# Questions for a Helical Surface: A Nanobody against FbpA

The target has just one tryptophan, next to last in its chain, in a loop beside a surface built mostly of helices. What should a binder place around it, and what should it place along the helices?

The target is the Fur-regulated basic protein FbpA from Bacillales, possibly one domain of it. The binder is a nanobody. Both are numbered sequentially along the chains shown.

Target sequence: MGILYESVIQQKRNILIKRLAELKISKAQSGKSIHECDYEELKYELVLASFREIDSEAAENIWY

Starting nanobody: QVQLVETGGGLVQAGGSLRLSCAASGNVSSIDIAGWYRQAPGKQRELVAAIFDSGRTFYADSVQGRFTISRDNAKNAVYLQMNSLTPEDTAVYFCNALIFNVSYDADLYTYWGQGTQVTVSS

Predicted structure:
Amino acid sequence: MGILYESVIQQKRNILIKRLAELKISKAQSGKSIHECDYEELKYELVLASFREIDSEAAENIWY
Amino acid sequence: QVQLVETGGGLVQAGGSLRLSCAASGNVSSIDIAGWYRQAPGKQRELVAAIFDSGRTFYADSVQGRFTISRDNAKNAVYLQMNSLTPEDTAVYFCNALIFNVSYDADLYTYWGQGTQVTVSS
Repeated sequence: MGILYESVIQQKRNILIKRLAELKISKAQSGKSIHECDYEELKYELVLASFREIDSEAAENIWY
Repeated sequence: QVQLVETGGGLVQAGGSLRLSCAASGNVSSIDIAGWYRQAPGKQRELVAAIFDSGRTFYADSVQGRFTISRDNAKNAVYLQMNSLTPEDTAVYFCNALIFNVSYDADLYTYWGQGTQVTVSS
């Protein structure tokens, strides 16, 4: 019934899948393909990847 | 454009507590993933805690049970309650927010605060 909601969630899923693919991640920890993961599972996989890799985007965040 | 401002850092004795706050301002609809990172001098920035828009939370092993991340969606604010602090927790703490833009140039945008110093003395 939530067609607009489902469209937004699918768009978020697609963006997360692209980000994970850029990090060379094709499967969740379970072995499930990231293309089969739902929105919460994809966010979880991105958080796990972030524990392994940090990208600093604030040029002004230099330690003293 | 989104700006993140951290507050609540400072000097505290070992065993003490601090509460960090991160306020998002600007054109913010909602924060989809928020986190706290920290960086000690000469070390890599590391993820400390993360919280989803659903409220699900995640913690680094080194802070599990001592730190609590939370959020207030109405204020677009994120918090880190830090208890049982040790000198090893001394670092600059950074708020991080991942926010989807789902308009015609849709993407996931990443924002960082400037950081707040936490110093834990023995």

That tryptophan is W63. The helices nearby offer greasy residues (I15, L16, V47, F51), basic ones (K12, R19, K43) and an acid, E40. Every structure and every outcome here is a computer prediction, and nothing has been measured at the bench.

The starting nanobody is the first parent. A substitution set that improves on the parent is carried forward; otherwise the parent stays.

## Trial 1: F58L, N101D, A106G

In the parent, binder F58, in CDR2, packs against target Y44 and V47. In CDR3, N101 has no steady contact and A106 only grazes Q11 and I15. What happens when all three change?

Result: the set is predicted to be neutral, and the parent stays. L58 keeps Y44 and V47 and adds F51, while D101 and G106 make only light contact. Binder D32 and S54 lose hydrogen bonds to Y39 and E40, which may offset the gain.

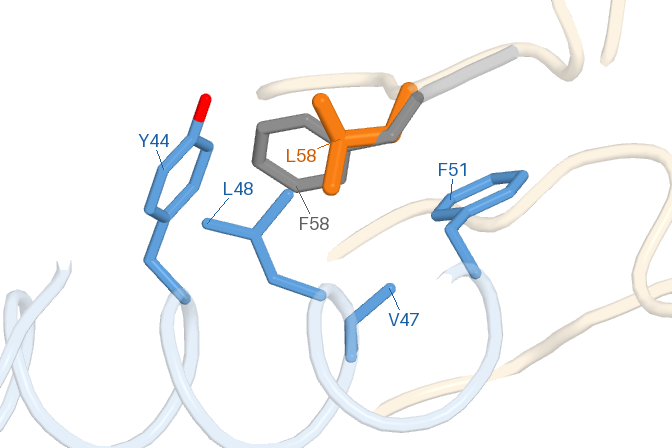
Close-up of F58L, with the old side chain in gray, the new one in orange and target residues Y44, V47, L48 and F51 in blue. Only one of the repeated predictions is pictured each time, with dashes for its possible hydrogen bonds; some don't hold up in repeat predictions, and the text doesn't count them.

## Trial 2: F52I

Binder F52, also in CDR2, lies on target K43, Y44 and V47. Can a smaller, non-aromatic side chain serve here?

Result: F52I is predicted to be beneficial and becomes part of the parent. I52 keeps K43 and V47 but gives up Y44, and neighboring F58 now reaches F51. The likely reason is that a compact greasy residue suffices here and leaves its neighbor room.

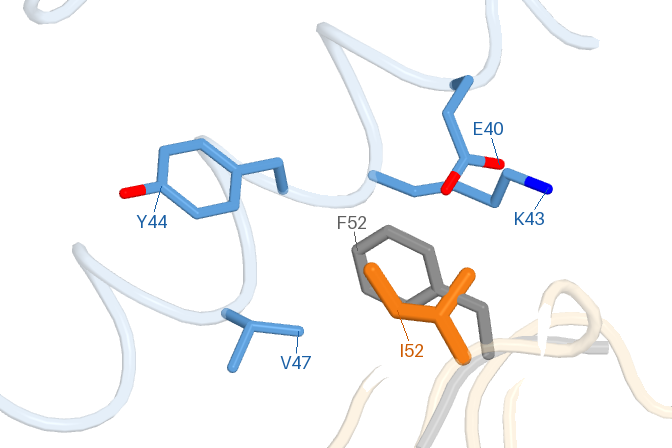
Close-up of F52I with target residues E40, K43, Y44 and V47.

## Trial 3: S54L, F58S, D107Y

Binder S54 hydrogen-bonds to target E40. F58 now covers Y44, V47, L48 and F51, and D107, in CDR3, brushes I15. What do a greasy residue at 54, a small polar one at 58 and an aromatic one at 107 do together?

Result: the trio is predicted to be strongly deleterious, so the parent is unchanged. L54 has no steady contact, S58 keeps only F51, and Y107 still just brushes I15. Binder V102 gains V8. Lost greasy packing at 58 is a plausible cause, but the trial cannot separate it from the other changes.

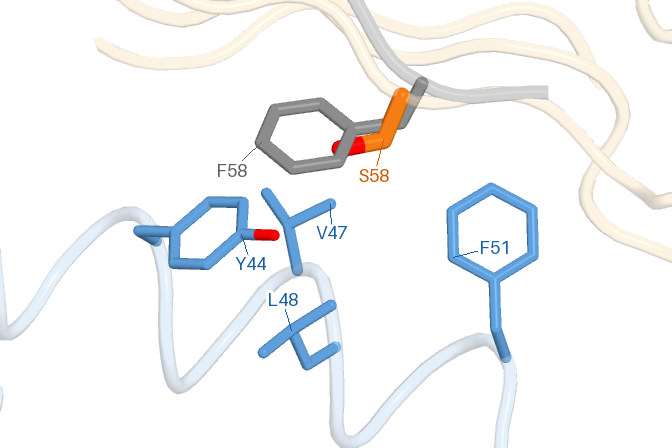
Close-up of F58S with target residues Y44, V47, L48 and F51.

## Trial 4: F58L

Here F58L stands alone. The parent's F58 packs on target Y44, V47, L48 and F51. Does the ring matter, or only the grease?

Result: F58L is predicted to be neutral, and the parent stays. L58 holds the same four residues, and binder V102 adds V8. Leucine seems greasy and large enough to stand in for phenylalanine in this parent.

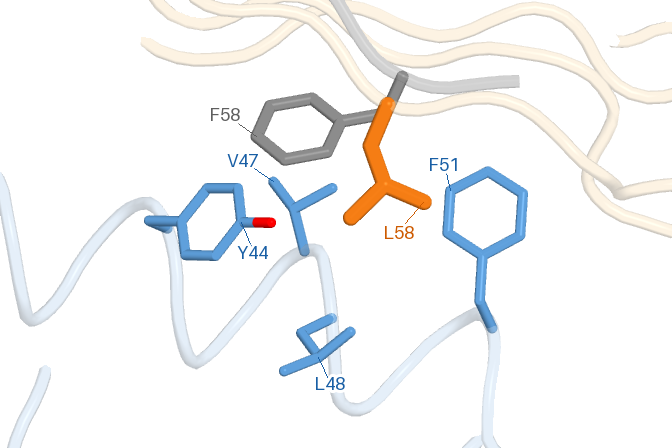
Close-up of F58L with target residues Y44, V47, L48 and F51.

## Trial 5: D105S, A106N

Both positions are in CDR3. Binder D105 has no steady contact, and A106 only skims target Q11. Can changes this far from firm contact matter?

Result: the pair is predicted to be beneficial and joins the parent. S105 still touches nothing steadily, and N106 lightly meets V8 as well as Q11. These contacts do not really explain the gain, and the two substitutions are not separated.

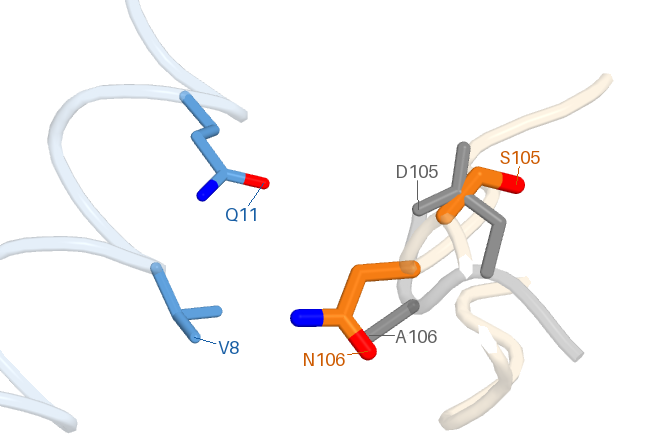
Close-up of A106N and D105S with target residues V8 and Q11.

## Trial 6: F58L

The same substitution meets a new parent, in which F58 packs on target Y44, V47 and F51. Will it behave as before?

Result: this time F58L is predicted to be strongly deleterious, and the parent stays. L58 even gains L48, but elsewhere binder D32 loses its salt bridge with K12, and I52 loses Y44 and V47. F100 now packs on I15, L16 and Y39. Losing the charge pair probably outweighs the local gain.

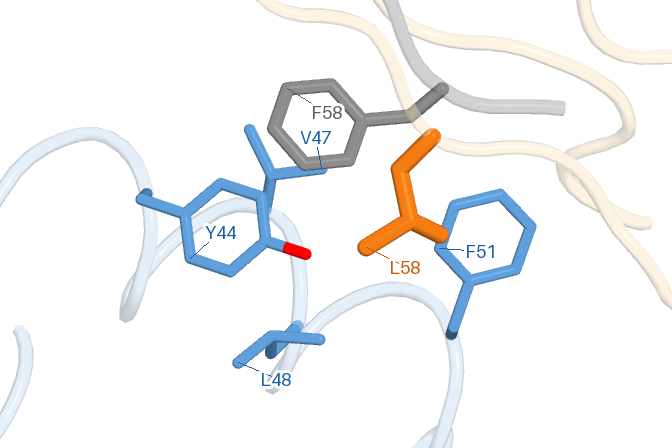
Close-up of F58L in the newer parent with target residues Y44, V47, L48 and F51.

## Trial 7: I33W, R56L, L98R

Binder I33, in CDR1, packs on target K43 and V47. R56, in CDR2, lies on Y44, and L98, in CDR3, lightly touches L16, R19, Y39 and W63. What if the first grows, the second loses its charge and the third gains one?

Result: the combination is predicted to be strongly deleterious, and the parent holds. W33 spreads over L16, K43, L46 and V47, but L56 has no steady contact and R98 only grazes L46 and S50. I52 also loses Y44 and V47. A charged residue may suit the greasy surroundings of position 98 poorly, though three changes are mixed here.

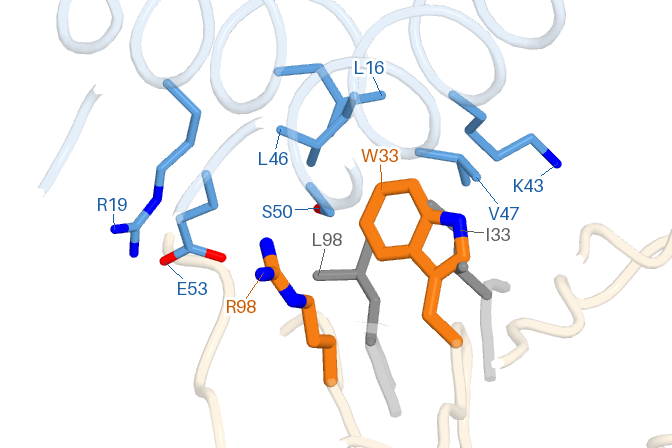
Close-up of I33W and L98R with target residues L16, R19, K43, L46, V47, S50 and E53.

## Trial 8: L98V

Position 98 is now tested alone. Binder L98 makes light contact with target L16, R19, Y39 and W63. Is a slightly shorter greasy side chain enough?

Result: L98V is predicted to be strongly deleterious, so the parent remains. V98 has no steady contact, and the whole pose shifts: I52 loses Y44, L108 loses K12, and F100 leaves V8 for I15 and L16. Valine is probably too small to fill leucine's place.

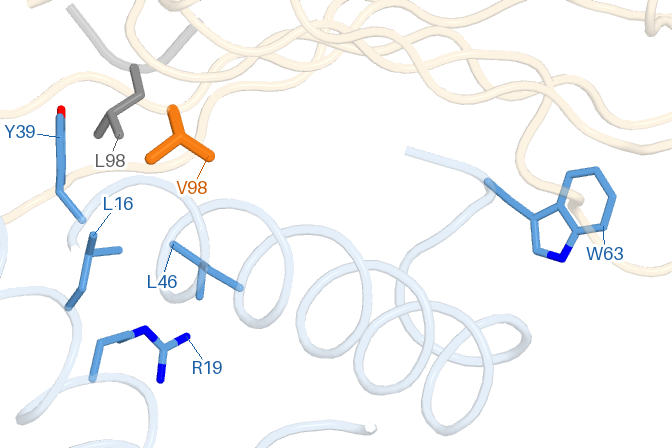
Close-up of L98V with target residues L16, R19, Y39, L46 and W63.

## Trial 9: R56T, F100L, T110S

Binder R56 packs on target Y44, and F100 on V8 and K12. T110, in CDR3, packs on W63 and hydrogen-bonds to R19 and to the backbone of W63. How does the trio fare?

Result: it is predicted to be deleterious, and the parent stays. T56 gains a hydrogen bond to E40, and L100 covers K12, I15, L16 and Y39. S110 still packs on W63 but loses both hydrogen bonds, which may contribute; the bundle leaves this unsettled.

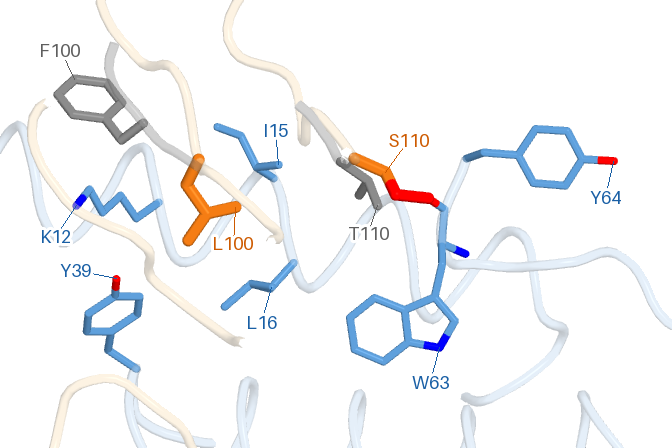
Close-up of F100L and T110S with target residues K12, I15, L16, Y39, W63 and Y64, the old binder laid onto the new pose.

## Trial 10: F58L, N106G

F58L returns with a partner. Binder F58 packs on target Y44, V47 and F51, while N106 lightly touches V8 and Q11. Does glycine at 106 change leucine's fortunes?

Result: the pair is predicted to be strongly deleterious, and the parent stays. L58 gains L48, and G106 grazes Q11 and I15. F100 swaps V8 for I15, L16 and Y39, and L108 loses K12 and I15. That lost greasy packing may be part of the cost.

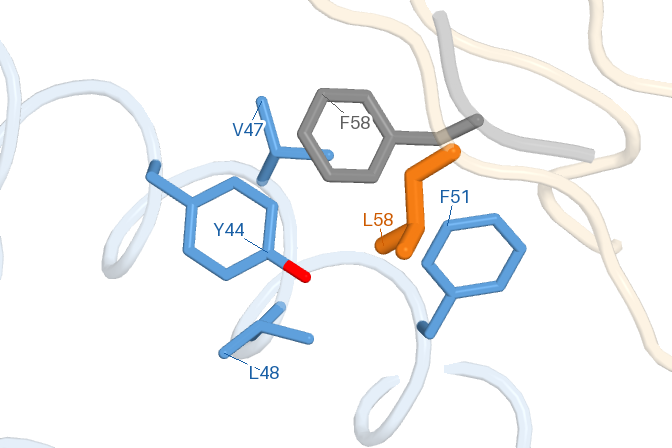
Close-up of F58L, made together with N106G, with target residues Y44, V47, L48 and F51.

## Trial 11: L98W

Binder L98 has its light contacts with target L16, R19, Y39 and W63. If shorter was one question, what about much larger and aromatic?

Result: L98W is predicted to be neutral, which leaves the parent in place. W98 packs firmly on L16, R19 and L46. In exchange, I33 loses V47, I52 loses Y44, and the backbone of L108 loses its hydrogen bond to R19. Gains from the larger surface seem to be balanced by losses elsewhere.

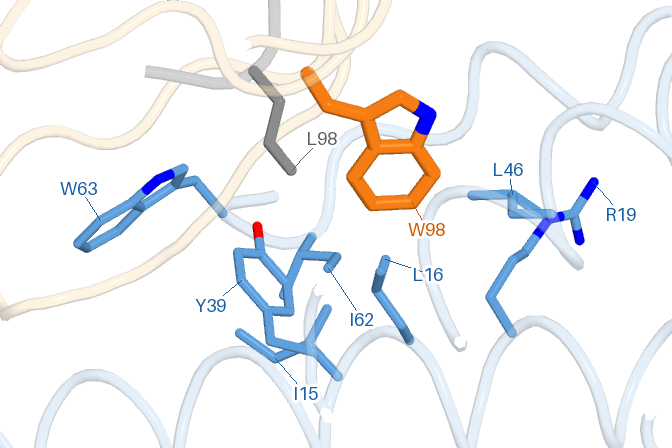
Close-up of L98W with target residues I15, L16, R19, Y39, L46, I62 and W63.

## Trial 12: D32N, I33Y

Binder D32, in CDR1, forms a salt bridge with target K12, and also hydrogen-bonds to and packs on Y39. I33 packs on K43 and V47. Can the neutral cousin of aspartate do the job, beside a tyrosine?

Result: the pair is predicted to be strongly deleterious, and the parent stands. N32 keeps the hydrogen bond to Y39 but not the salt bridge, and Y33 keeps only V47. Asparagine has no charge to offer K12, a likely part of the cost, although I33Y may share the blame.

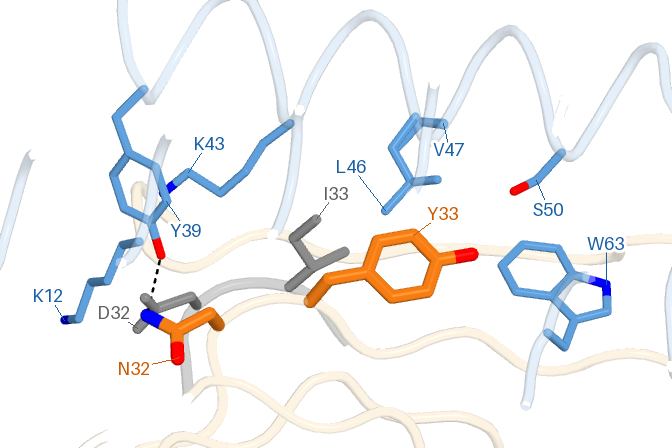
Close-up of D32N and I33Y with target residues K12, Y39, K43, L46, V47, S50 and W63.

## Trial 13: F58L, F100S, N106G

This is the set from trial 10 plus F100S. Binder F58 packs on target Y44, V47 and F51, F100 on V8 and K12, and N106 grazes V8 and Q11. What does removing the ring at 100 add?

Result: the trio is predicted to be beneficial and becomes the parent. L58 holds Y44, V47, L48 and F51, and S100 only grazes K12. The backbone of G106 hydrogen-bonds to Q11, as does D107. Since F100S is the only difference from trial 10, it accounts for the reversal in this setting, perhaps because small, polar serine avoids the greasy contacts F100 took up there.

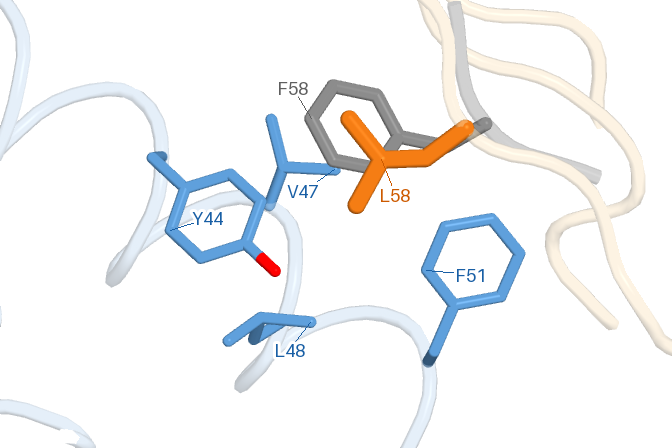
Close-up of F58L, made together with F100S and N106G, with target residues Y44, V47, L48 and F51.

## Trial 14: L108Q

Binder L108, in CDR3, packs on target K12 and Y39. Would a polar side chain that can hydrogen-bond do better?

Result: L108Q is predicted to be deleterious, and the parent stays. Q108 still packs on K12 and hydrogen-bonds to Y39, while S100 and T110 gain hydrogen bonds to K12 and the backbone of W63. D107 loses its bond to Q11. Glutamine's extra polarity may cost more than its new bond returns.

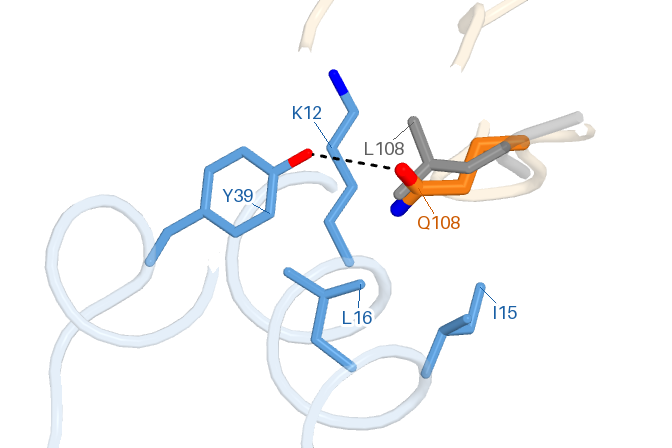
Close-up of L108Q with target residues K12, I15, L16 and Y39.

## Trial 15: N101S, S103Y, G106A

All three are in CDR3. Binder N101 has no steady contact, S103 grazes target V8, and G106 makes its backbone hydrogen bond to Q11. Is there room for more bulk?

Result: the set is predicted to be deleterious, so the parent stays. S101 and Y103 have no steady contact. A106 packs on V8 and Q11, but its backbone bond is gone, as is D107's bond to Q11. Those two losses are a plausible cause, with no single substitution isolated.

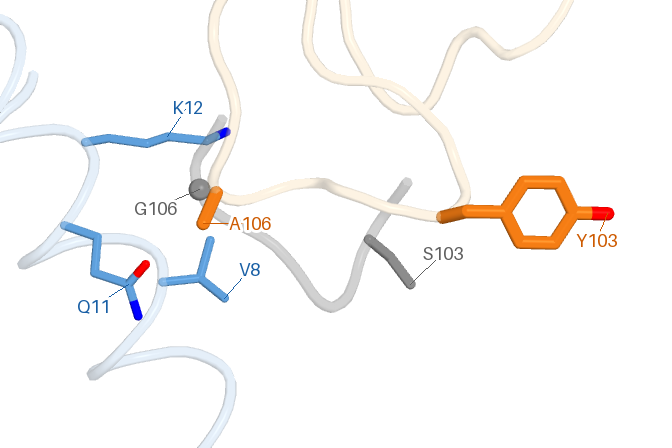
Close-up of G106A and S103Y with target residues V8, Q11 and K12.

## Trial 16: D32F

Binder D32 again pairs with target K12 and hydrogen-bonds to and packs on Y39. Can an aromatic ring replace charge with packing?

Result: D32F is predicted to be strongly deleterious, and the parent stays. F32 does pack on K12 and Y39, but the salt bridge and hydrogen bond vanish, I52 loses V47, and D107 loses Q11. A ring cannot replace the negative charge facing K12, the likeliest reason.

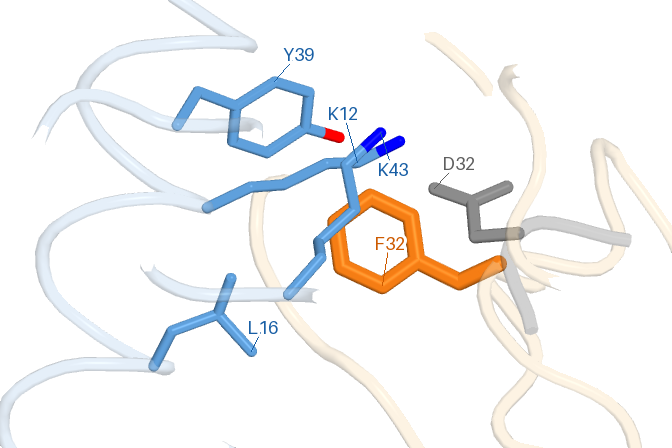
Close-up of D32F with target residues K12, L16, Y39 and K43.

## The design that stands

The best design is the parent set in trial 13. It differs from the start by F52I, F58L, F100S, D105S and A106G, and together these are predicted to be strongly beneficial.

Final nanobody: QVQLVETGGGLVQAGGSLRLSCAASGNVSSIDIAGWYRQAPGKQRELVAAIIDSGRTLYADSVQGRFTISRDNAKNAVYLQMNSLTPEDTAVYFCNALISNVSYSGDLYTYWGQGTQVTVSS

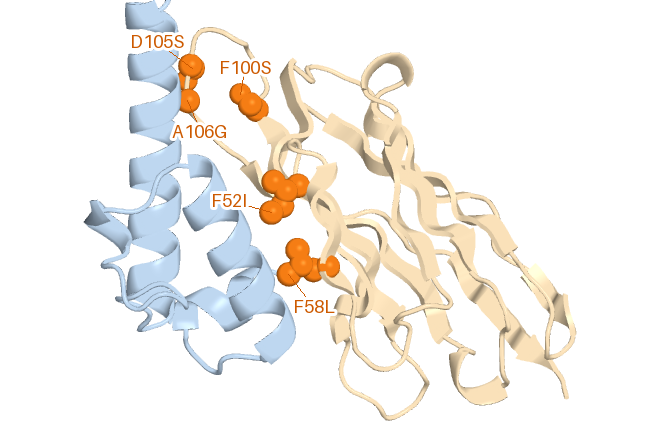
The whole final complex, target in pale blue and binder in pale orange, with the side chains that differ from the start as orange spheres.

## What this target wants from a binder

The predictions favor an acid at binder position 32, facing target K12. Both replacements, one of them bundled with I33Y, are strongly deleterious, even though each keeps some contact with Y39.

Along target K43, Y44, V47 and F51, they favor greasy side chains of moderate size. Isoleucine at 52 is the clearest case, since it helps alone. Leucine at 58 works in the final design, but its effect depends on the parent: neutral in one, strongly deleterious in another. Serine there appears only in a failing bundle.

Position 98 wants a large greasy residue: leucine and tryptophan are about equal, valine is too small, and arginine fails in a bundle. At 108, leucine is favored over glutamine.

Near target Q11 and K12, less bulk can be better. Serine at 100 rescues the combination with L58 and G106, and glycine at 106 allows a backbone hydrogen bond to Q11. Alanine at 106 loses that bond, though only in a bundle.

What to avoid, then, is giving up the charge at 32, shrinking position 98, or judging a substitution apart from its parent. And W63, the residue that catches the eye first, is not among the final design's main predicted contacts: the helices carry this interface.